Changing a nanobody against a bacterial DUF2958 protein

The starting design is a 118-residue nanobody modelled against a bacterial DUF2958 domain-containing protein. All structures and binding changes here are computed, reflecting how a prediction model judges each variant's interface, and none is measured. Residues are numbered sequentially along each chain, without an antibody scheme.

Target: MEQVMQKPWAFDIPPDAVVVTTTYVTRDGYPILYVTHEYDEEEGVIWQFHCGNGVYEPHVLQLVRLDEILELDRSIADLAQLPLGFCAKRTNVKEKWTTAKEEL

Starting design: QVQLQESGGGLVQAGGSLRLSCAASGTTISSKVAGWYRQAPGKEREFVATIDYDGSTIYADSVKGRFTISRDNAKNTVYLQMNSLKPEDTAVYYCAVFELGPTVKIYWGQGTQVTVSS

Co-folded model of the target and the binder:
């Protein structure tokens, strides 16, 4: 019988899928406090992981692999079931996520 | 209007090499994230590689160590050097340019076919 590698990967996209974040998260140690799961008919599915400071300047925005985000904060796996068009917010890393339909 | 035109695809034997080019117009790639995706018959489009404005690169696990993304800002062109090609690399390869922000916009090229025969 073939052995199936069972990895508890929670997301419906692969670990090497690219997602959006900022250098505040990846370089400056800011916590991930705002997450969006976006769908656009032309652009497809896009995940963004932000510290929630509202800064989207080109010089801080970057793409990273999804598994890199999970290495920074494993609690992100709790959002694997976040529906398309929804966002998740929290005030700090100890709080539960609050989810809502994205209003951007 | 942004236009992306891929070139350099073709038929190649397993173990061979190809270099894809993506010439951009209507945007300046030096200030954006650019990348390559691919789509094999019957499969969804999948990520291959990206290069951001500071030169940082990301690769899919399936191509890491074999493919190299690069950029020539003077020619406004992104490249994908593909070495040690395998039949599994057979796909239409698409250039992508990302406008990142509160929402993301992706500009796609028309694609170039790469076929790797055993």
């Amino acid at each position: 019988m073939e052995q199936v590698m069972q990895k508890p990967w929670a997301f419906d996209i692969p670990p090497d899928a690219v997602v959006v974040t900022t250098t505040y998260v990846t370089r400056d140690g800011y916590p991930i406090l705002y997450v969006t799961h976006e769908y656009d008919e032309e652009e497809g599915v896009i995940w963004q992981f932000h510290c929630g400071n509202g800064v989207y300047e080109p010089h801080v925005l970057q793409l990273v692999r999804l598994d890199e985000i999970l290495e920074l904060d494993r609690s992100i796996a709790d959002l694997a079931q976040l529906p398309l068009g929804f966002c998740a917010k929290r005030t700090n890393v100890k709080e539960k996520w609050t989810t809502a339909k994205e209003e951007l | 209007q942004v236009q992306l035109q891929e070139s350099g695809g073709g038929l190649v034997q397993a173990g061979g090499s190809l270099r894809l080019s993506c010439a951009a117009s209507g945007t300046t790639i030096s200030s954006k994230v650019a990348g390559w995706y691919r789509q094999a018959p019957g499969k969804e489009r999948e990520f291959v590689a990206t290069i951001d404005y500071d030169g940082s690169t990301i690769y899919a696990d399936s191509v890491k160590g074999r493919f190299t993304i690069s950029r020539d800002n003077a020619k406004n062109t992104v490249y994908l050097q593909m070495n040690s090609l395998k039949p599994e690399d057979t796909a239409v390869y698409y250039c992508a340019v990302f406008e990142l922000g509160p929402t993301v916009k992706i500009y796609w090229g028309q694609g170039t076919q790469v076929t790797v025969s055993s």

The nanobody sits across the target strand from L61 to R65. Binder V33, I58, F98 and L100 gather around target L63, while framework F47 covers target V18. In CDR2, Y53 rests on target P58 and H59, and D54 pairs with target R27. CDR3 hydrogen-bonds to target Q48 through the backbone of G101 and P102, and its K105 pairs with target E43. Each trial is compared with the reference, the best design so far, initially this one.

1. In the presence of F98V+V104K, predicted binding is greatly diminished. In the reference, these CDR3 residues touch target L63 and I46; the variant cannot be placed reliably. Shortening one nonpolar contact and putting a charge into the other could each be costly.

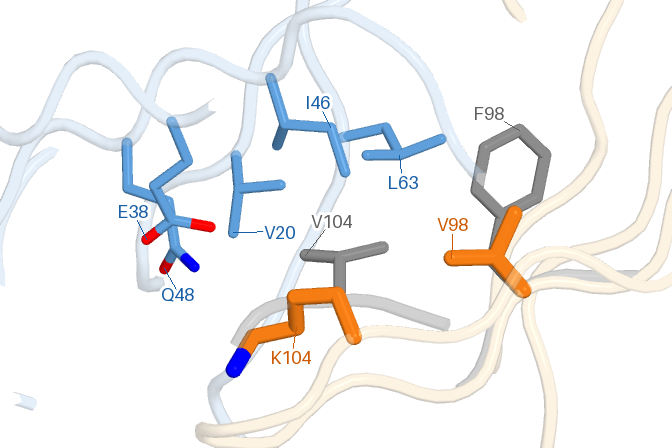
F98V+V104K laid onto the reference pose near target I46 and L63, with old side chains gray, new ones orange and target residues blue. In every panel, a dashed line is a polar contact in that particular model; a bond that most other predictions lack is treated as absent in the text.

2. For Y53Q+I58F, the predicted outcome is a large loss of affinity, with no dependable pose. Glutamine removes the ring lying on target P58 and H59, while phenylalanine may crowd the site where I58 meets target V18 and L63 to R65. Their effects cannot be separated.

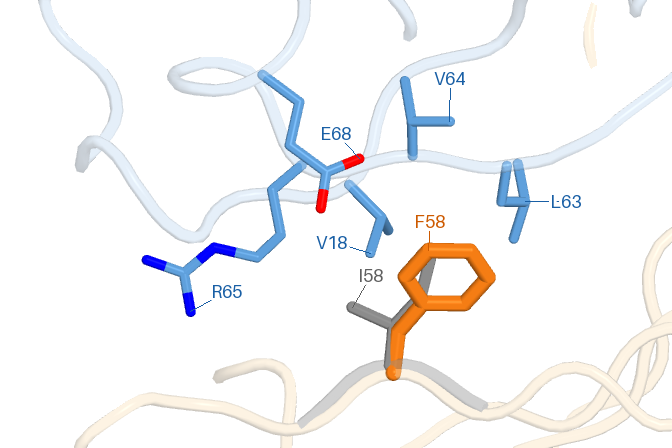
I58F laid onto the reference pose near target V18, L63 and R65.

3. The F98R+L100D variant is dropped, as it is predicted to bind far worse. Both original side chains cover target L63, and L100 also reaches L61 and Q62. No convincing complex forms, plausibly because burying charges against leucines is unfavorable.

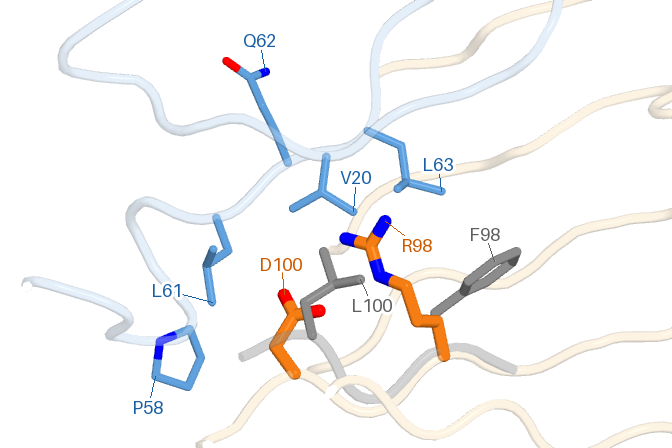
F98R+L100D laid onto the reference pose near target L61, Q62 and L63.

4. The predicted effect of I58M+L100I on binding is strongly negative. Both positions flank target L63 and stay hydrophobic, yet the pose becomes uncertain. Shape may matter here as well as greasiness, at one position or both.

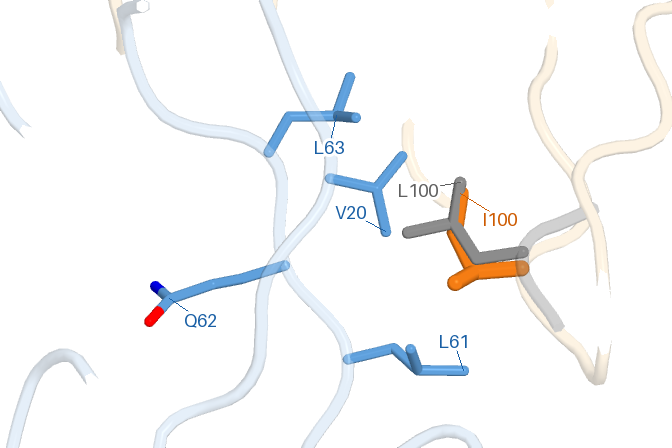
L100I laid onto the reference pose near target L61, Q62 and L63.

5. With S56Y, predicted binding is greatly enhanced. This CDR2 serine only grazes target R27, whereas tyrosine lies against target Q62 and hydrogen-bonds to E68. A long ring with a hydroxyl tip apparently reaches surface that serine leaves unused, outweighing the lost bond from binder G101 to target Q48. The variant becomes the reference.

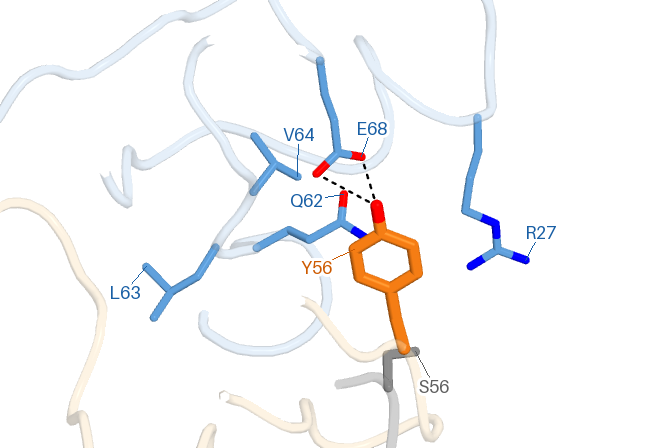
S56Y beside target R27, Q62 and E68.

6. For T28P+I58N, the prediction is a gain of affinity. Position 28, in CDR1, has no lasting target contact before or after. Asparagine keeps isoleucine's contacts with target V18 and V64, gives up packing against L63 and R65, and hydrogen-bonds to the L63 backbone, as an amide can at a strand's edge. Binder T50 now touches target L63, binder Y56 meets target V64, and the G101 bond returns. The contacts point to N58, but neither change is tested alone. Both join the reference.

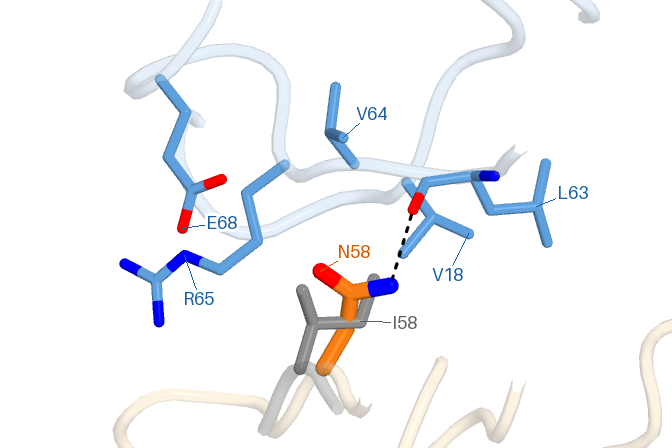
I58N beside target V18, L63 and V64.

7. The F98L+G101E variant is predicted to bind far worse and is dropped. Leucine removes the ring on target L63, and glutamate adds bulk and charge where the binder backbone bonds to target Q48. Either could explain why no reliable pose emerges.

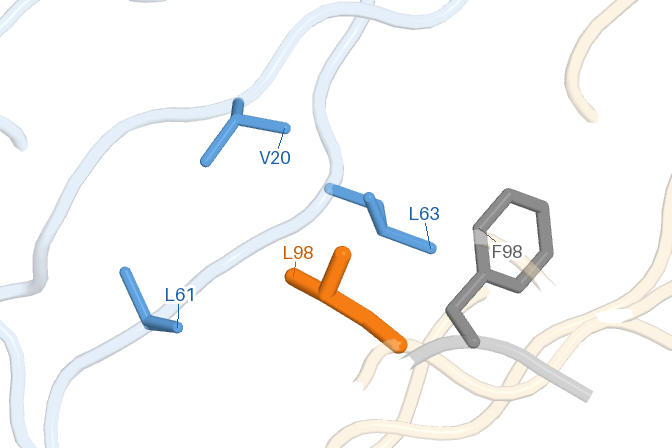
F98L beside target V20, L61 and L63.

8. The effect of P102Y on predicted binding is negative. Tyrosine keeps proline's backbone bond to target Q48 and its contact with target Y56, but neighboring G101 loses its own bond to Q48. Proline's rigidity may help hold this CDR3 turn in place.

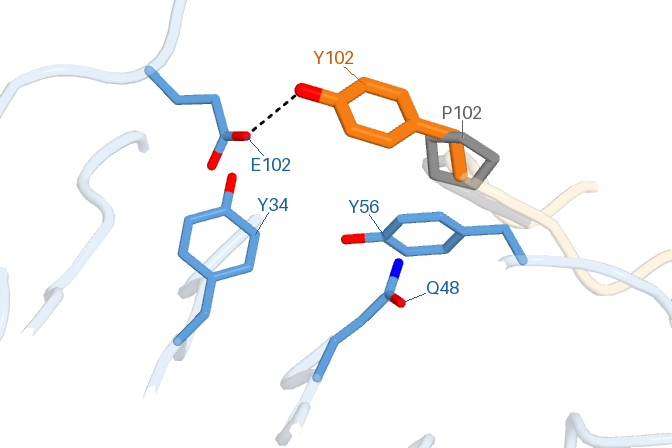
P102Y beside target Q48 and Y56.

9. In the presence of D52E+Y53R, modelled binding is much weaker. E52 turns a marginal touch on target Q62 into packing and bonds to the L63 backbone. R53 trades tyrosine's hold on target H59 for backbone bonds to P58 and L61. However, binder T50 loses target L63, binder Y56 loses target V64 and E68, and binder D61 nears the like-charged target D67. The new bonds seem a poor exchange for these disruptions.

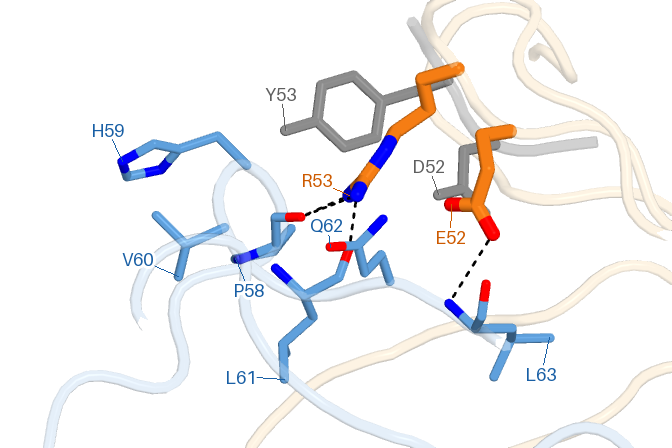
D52E+Y53R beside target P58, H59, L61 and L63.

10. For G101L, the predicted outcome is a steep loss of affinity, and the complex is no longer placed with confidence. Glycine bonds to target Q48 through its backbone, so an added side chain may disturb the turn or find too little room.

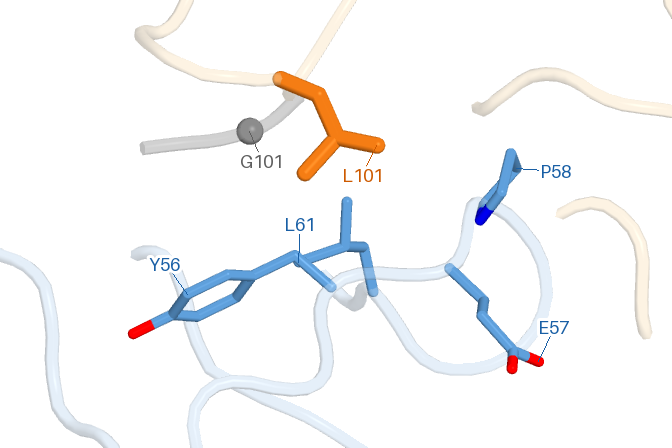
G101L beside target Y56, P58 and L61.

11. The G101V variant is also dropped, with far worse predicted binding and no trustworthy pose. Valine is smaller than leucine, but it branches beside the backbone and may restrict the conformation that lets glycine reach target Q48.

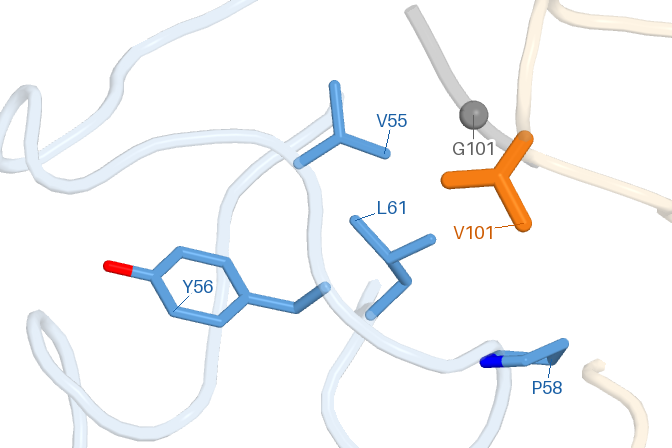
G101V beside target Y56, P58 and L61.

12. The predicted effect of Y56L+K105R is negative. Arginine preserves lysine's salt bridges, which in this reference reach target E42 and E43. Leucine only brushes target Q62 and L63, giving up tyrosine's contacts with V64 and E68, and binder N58 also loses V64. Position 56 is the likelier cause, though it is not isolated.

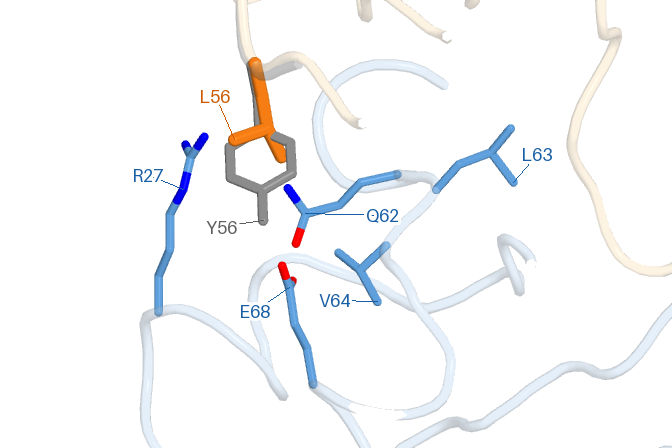
Y56L beside target Q62, V64 and E68.

13. With D54F, predicted binding falls sharply and the pose is unresolved. Aspartate forms a salt bridge with target R27, which phenylalanine cannot replace. This polar spot appears to suit a negative charge better than a hydrophobic ring.

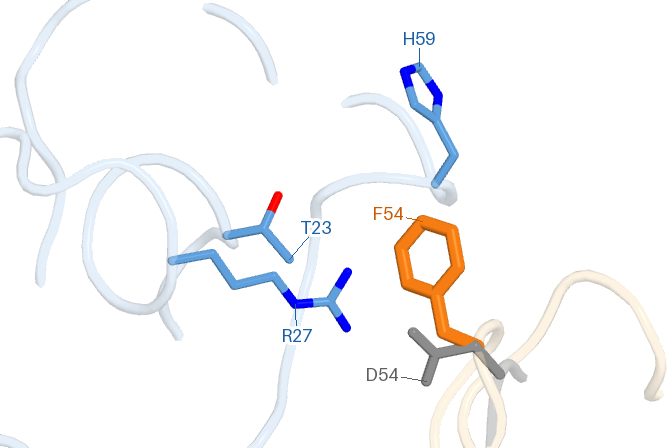
D54F beside target T23, R27 and H59.

14. For G101Y, a large loss of affinity is predicted. The ring settles on target Y56 and L61, and binder D52 gains a salt bridge to target R27. Yet G101 and P102's bonds to target Q48 vanish, P102 leaves target Y56, and T50 leaves target L63. The new packing seems to displace the turn.

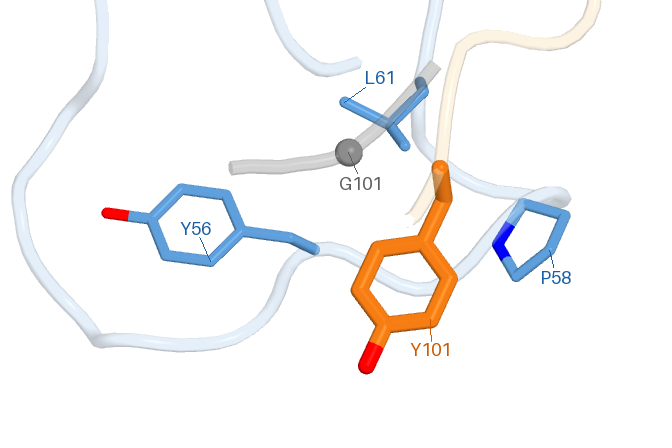
G101Y beside target Y56, P58 and L61.

15. The G101Q variant is predicted to bind far worse and is dropped. No credible pose remains to support the backbone bond to target Q48. A flexible polar side chain fares as badly as the hydrophobic ones, suggesting a problem of space or backbone geometry.

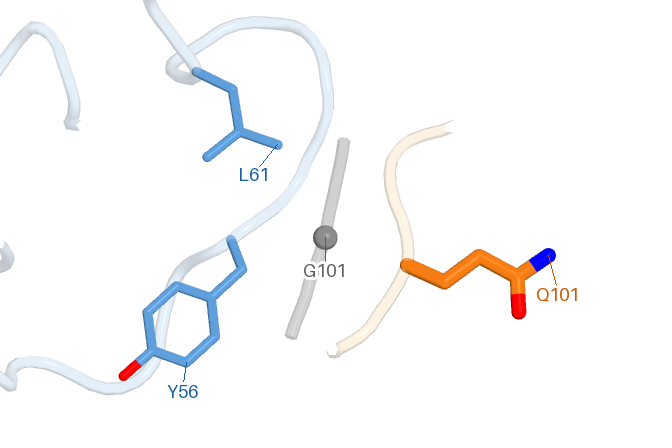
G101Q beside target Y56 and L61.

16. The effect of D54P+Y56Q on modelled binding is strongly negative. Proline loses the salt bridge to target R27 and makes no lasting contact. Glutamine bonds to target Q62 in place of tyrosine's contacts with V64 and E68. Binder Y53 also loses its bond to target H59, and N58 loses target V64, suggesting that CDR2 loosens broadly.

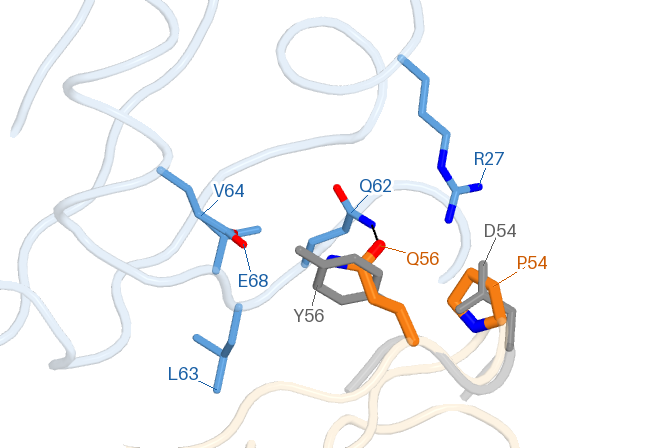
D54P+Y56Q beside target R27, Q62, V64 and E68.

17. In the presence of V104L, predicted binding is greatly diminished. The longer side chain moves from target I46 to V20. Binder V33 gains target L61, and D52 and D54 add contacts with target R27, but binder Y56 and N58 lose target V64, and N58 loses V18. One extra carbon apparently shifts how the whole nanobody sits.

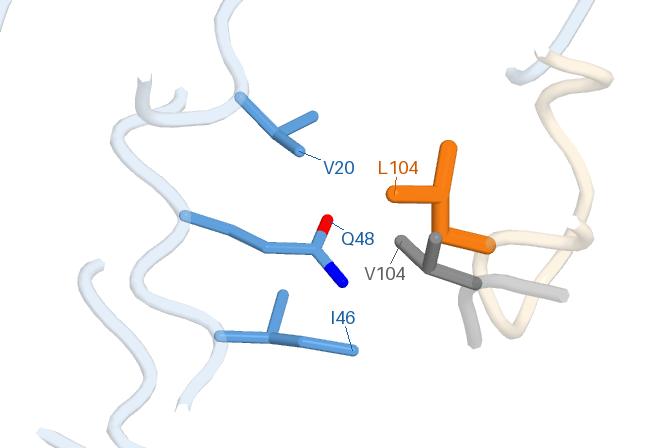
V104L beside target V20, I46 and Q48.

18. For Y59K+G101M, the prediction is a large loss of affinity, without a dependable pose. Y59 bonds through its backbone to target R65, so lysine could bring like charges together. Methionine replaces the glycine that bonds to target Q48, which may suffice, given the single changes there.

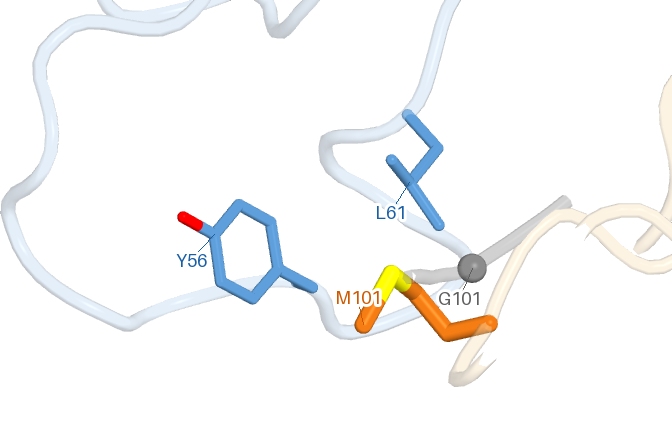
G101M beside target Y56 and L61.

19. The D52E+G101S variant is dropped, with far worse predicted binding and an uncertain pose. D52 only skims target Q62, while G101 bonds to target Q48. Even serine may be too much for the turn, although D52E, also present in trial 9, could share the blame.

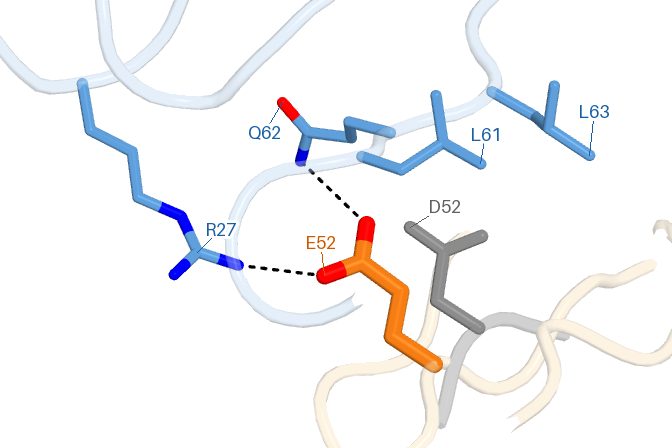
D52E beside target R27, Q62 and L63.

The best design is the reference from trial 6, carrying T28P+S56Y+I58N. Its interface is modelled with confidence, and it is predicted to bind far better than the start.

Final design: QVQLQESGGGLVQAGGSLRLSCAASGTPISSKVAGWYRQAPGKEREFVATIDYDGYTNYADSVKGRFTISRDNAKNTVYLQMNSLKPEDTAVYYCAVFELGPTVKIYWGQGTQVTVSS

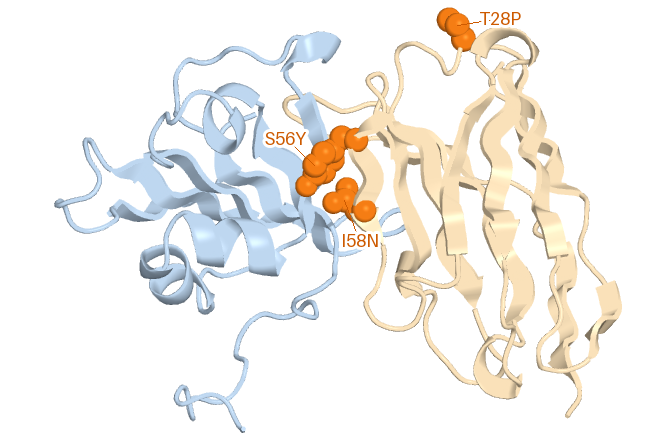
The final complex, with the target pale blue, the binder pale orange and side chains that differ from the start as orange spheres.

The predictions favor a binder that covers target L63 with nonpolar side chains, here V33, F98 and L100, and complements the polar groups around it. In CDR2 they favor tyrosine at 56 to reach target E68, the best-supported gain, along with aspartate at 54 for target R27. Asparagine at 58 for the target's L63 backbone and tyrosine at 53 for target H59 are also preferred, on evidence from paired changes. In CDR3 they favor glycine at 101 and proline at 102 beside target Q48, a compact valine at 104 against target I46, and a positive charge at 105 facing target E42 and E43. They argue against any of the side chains tried at 101, extra length at 104, charges in the nonpolar center, and new contacts that displace established ones.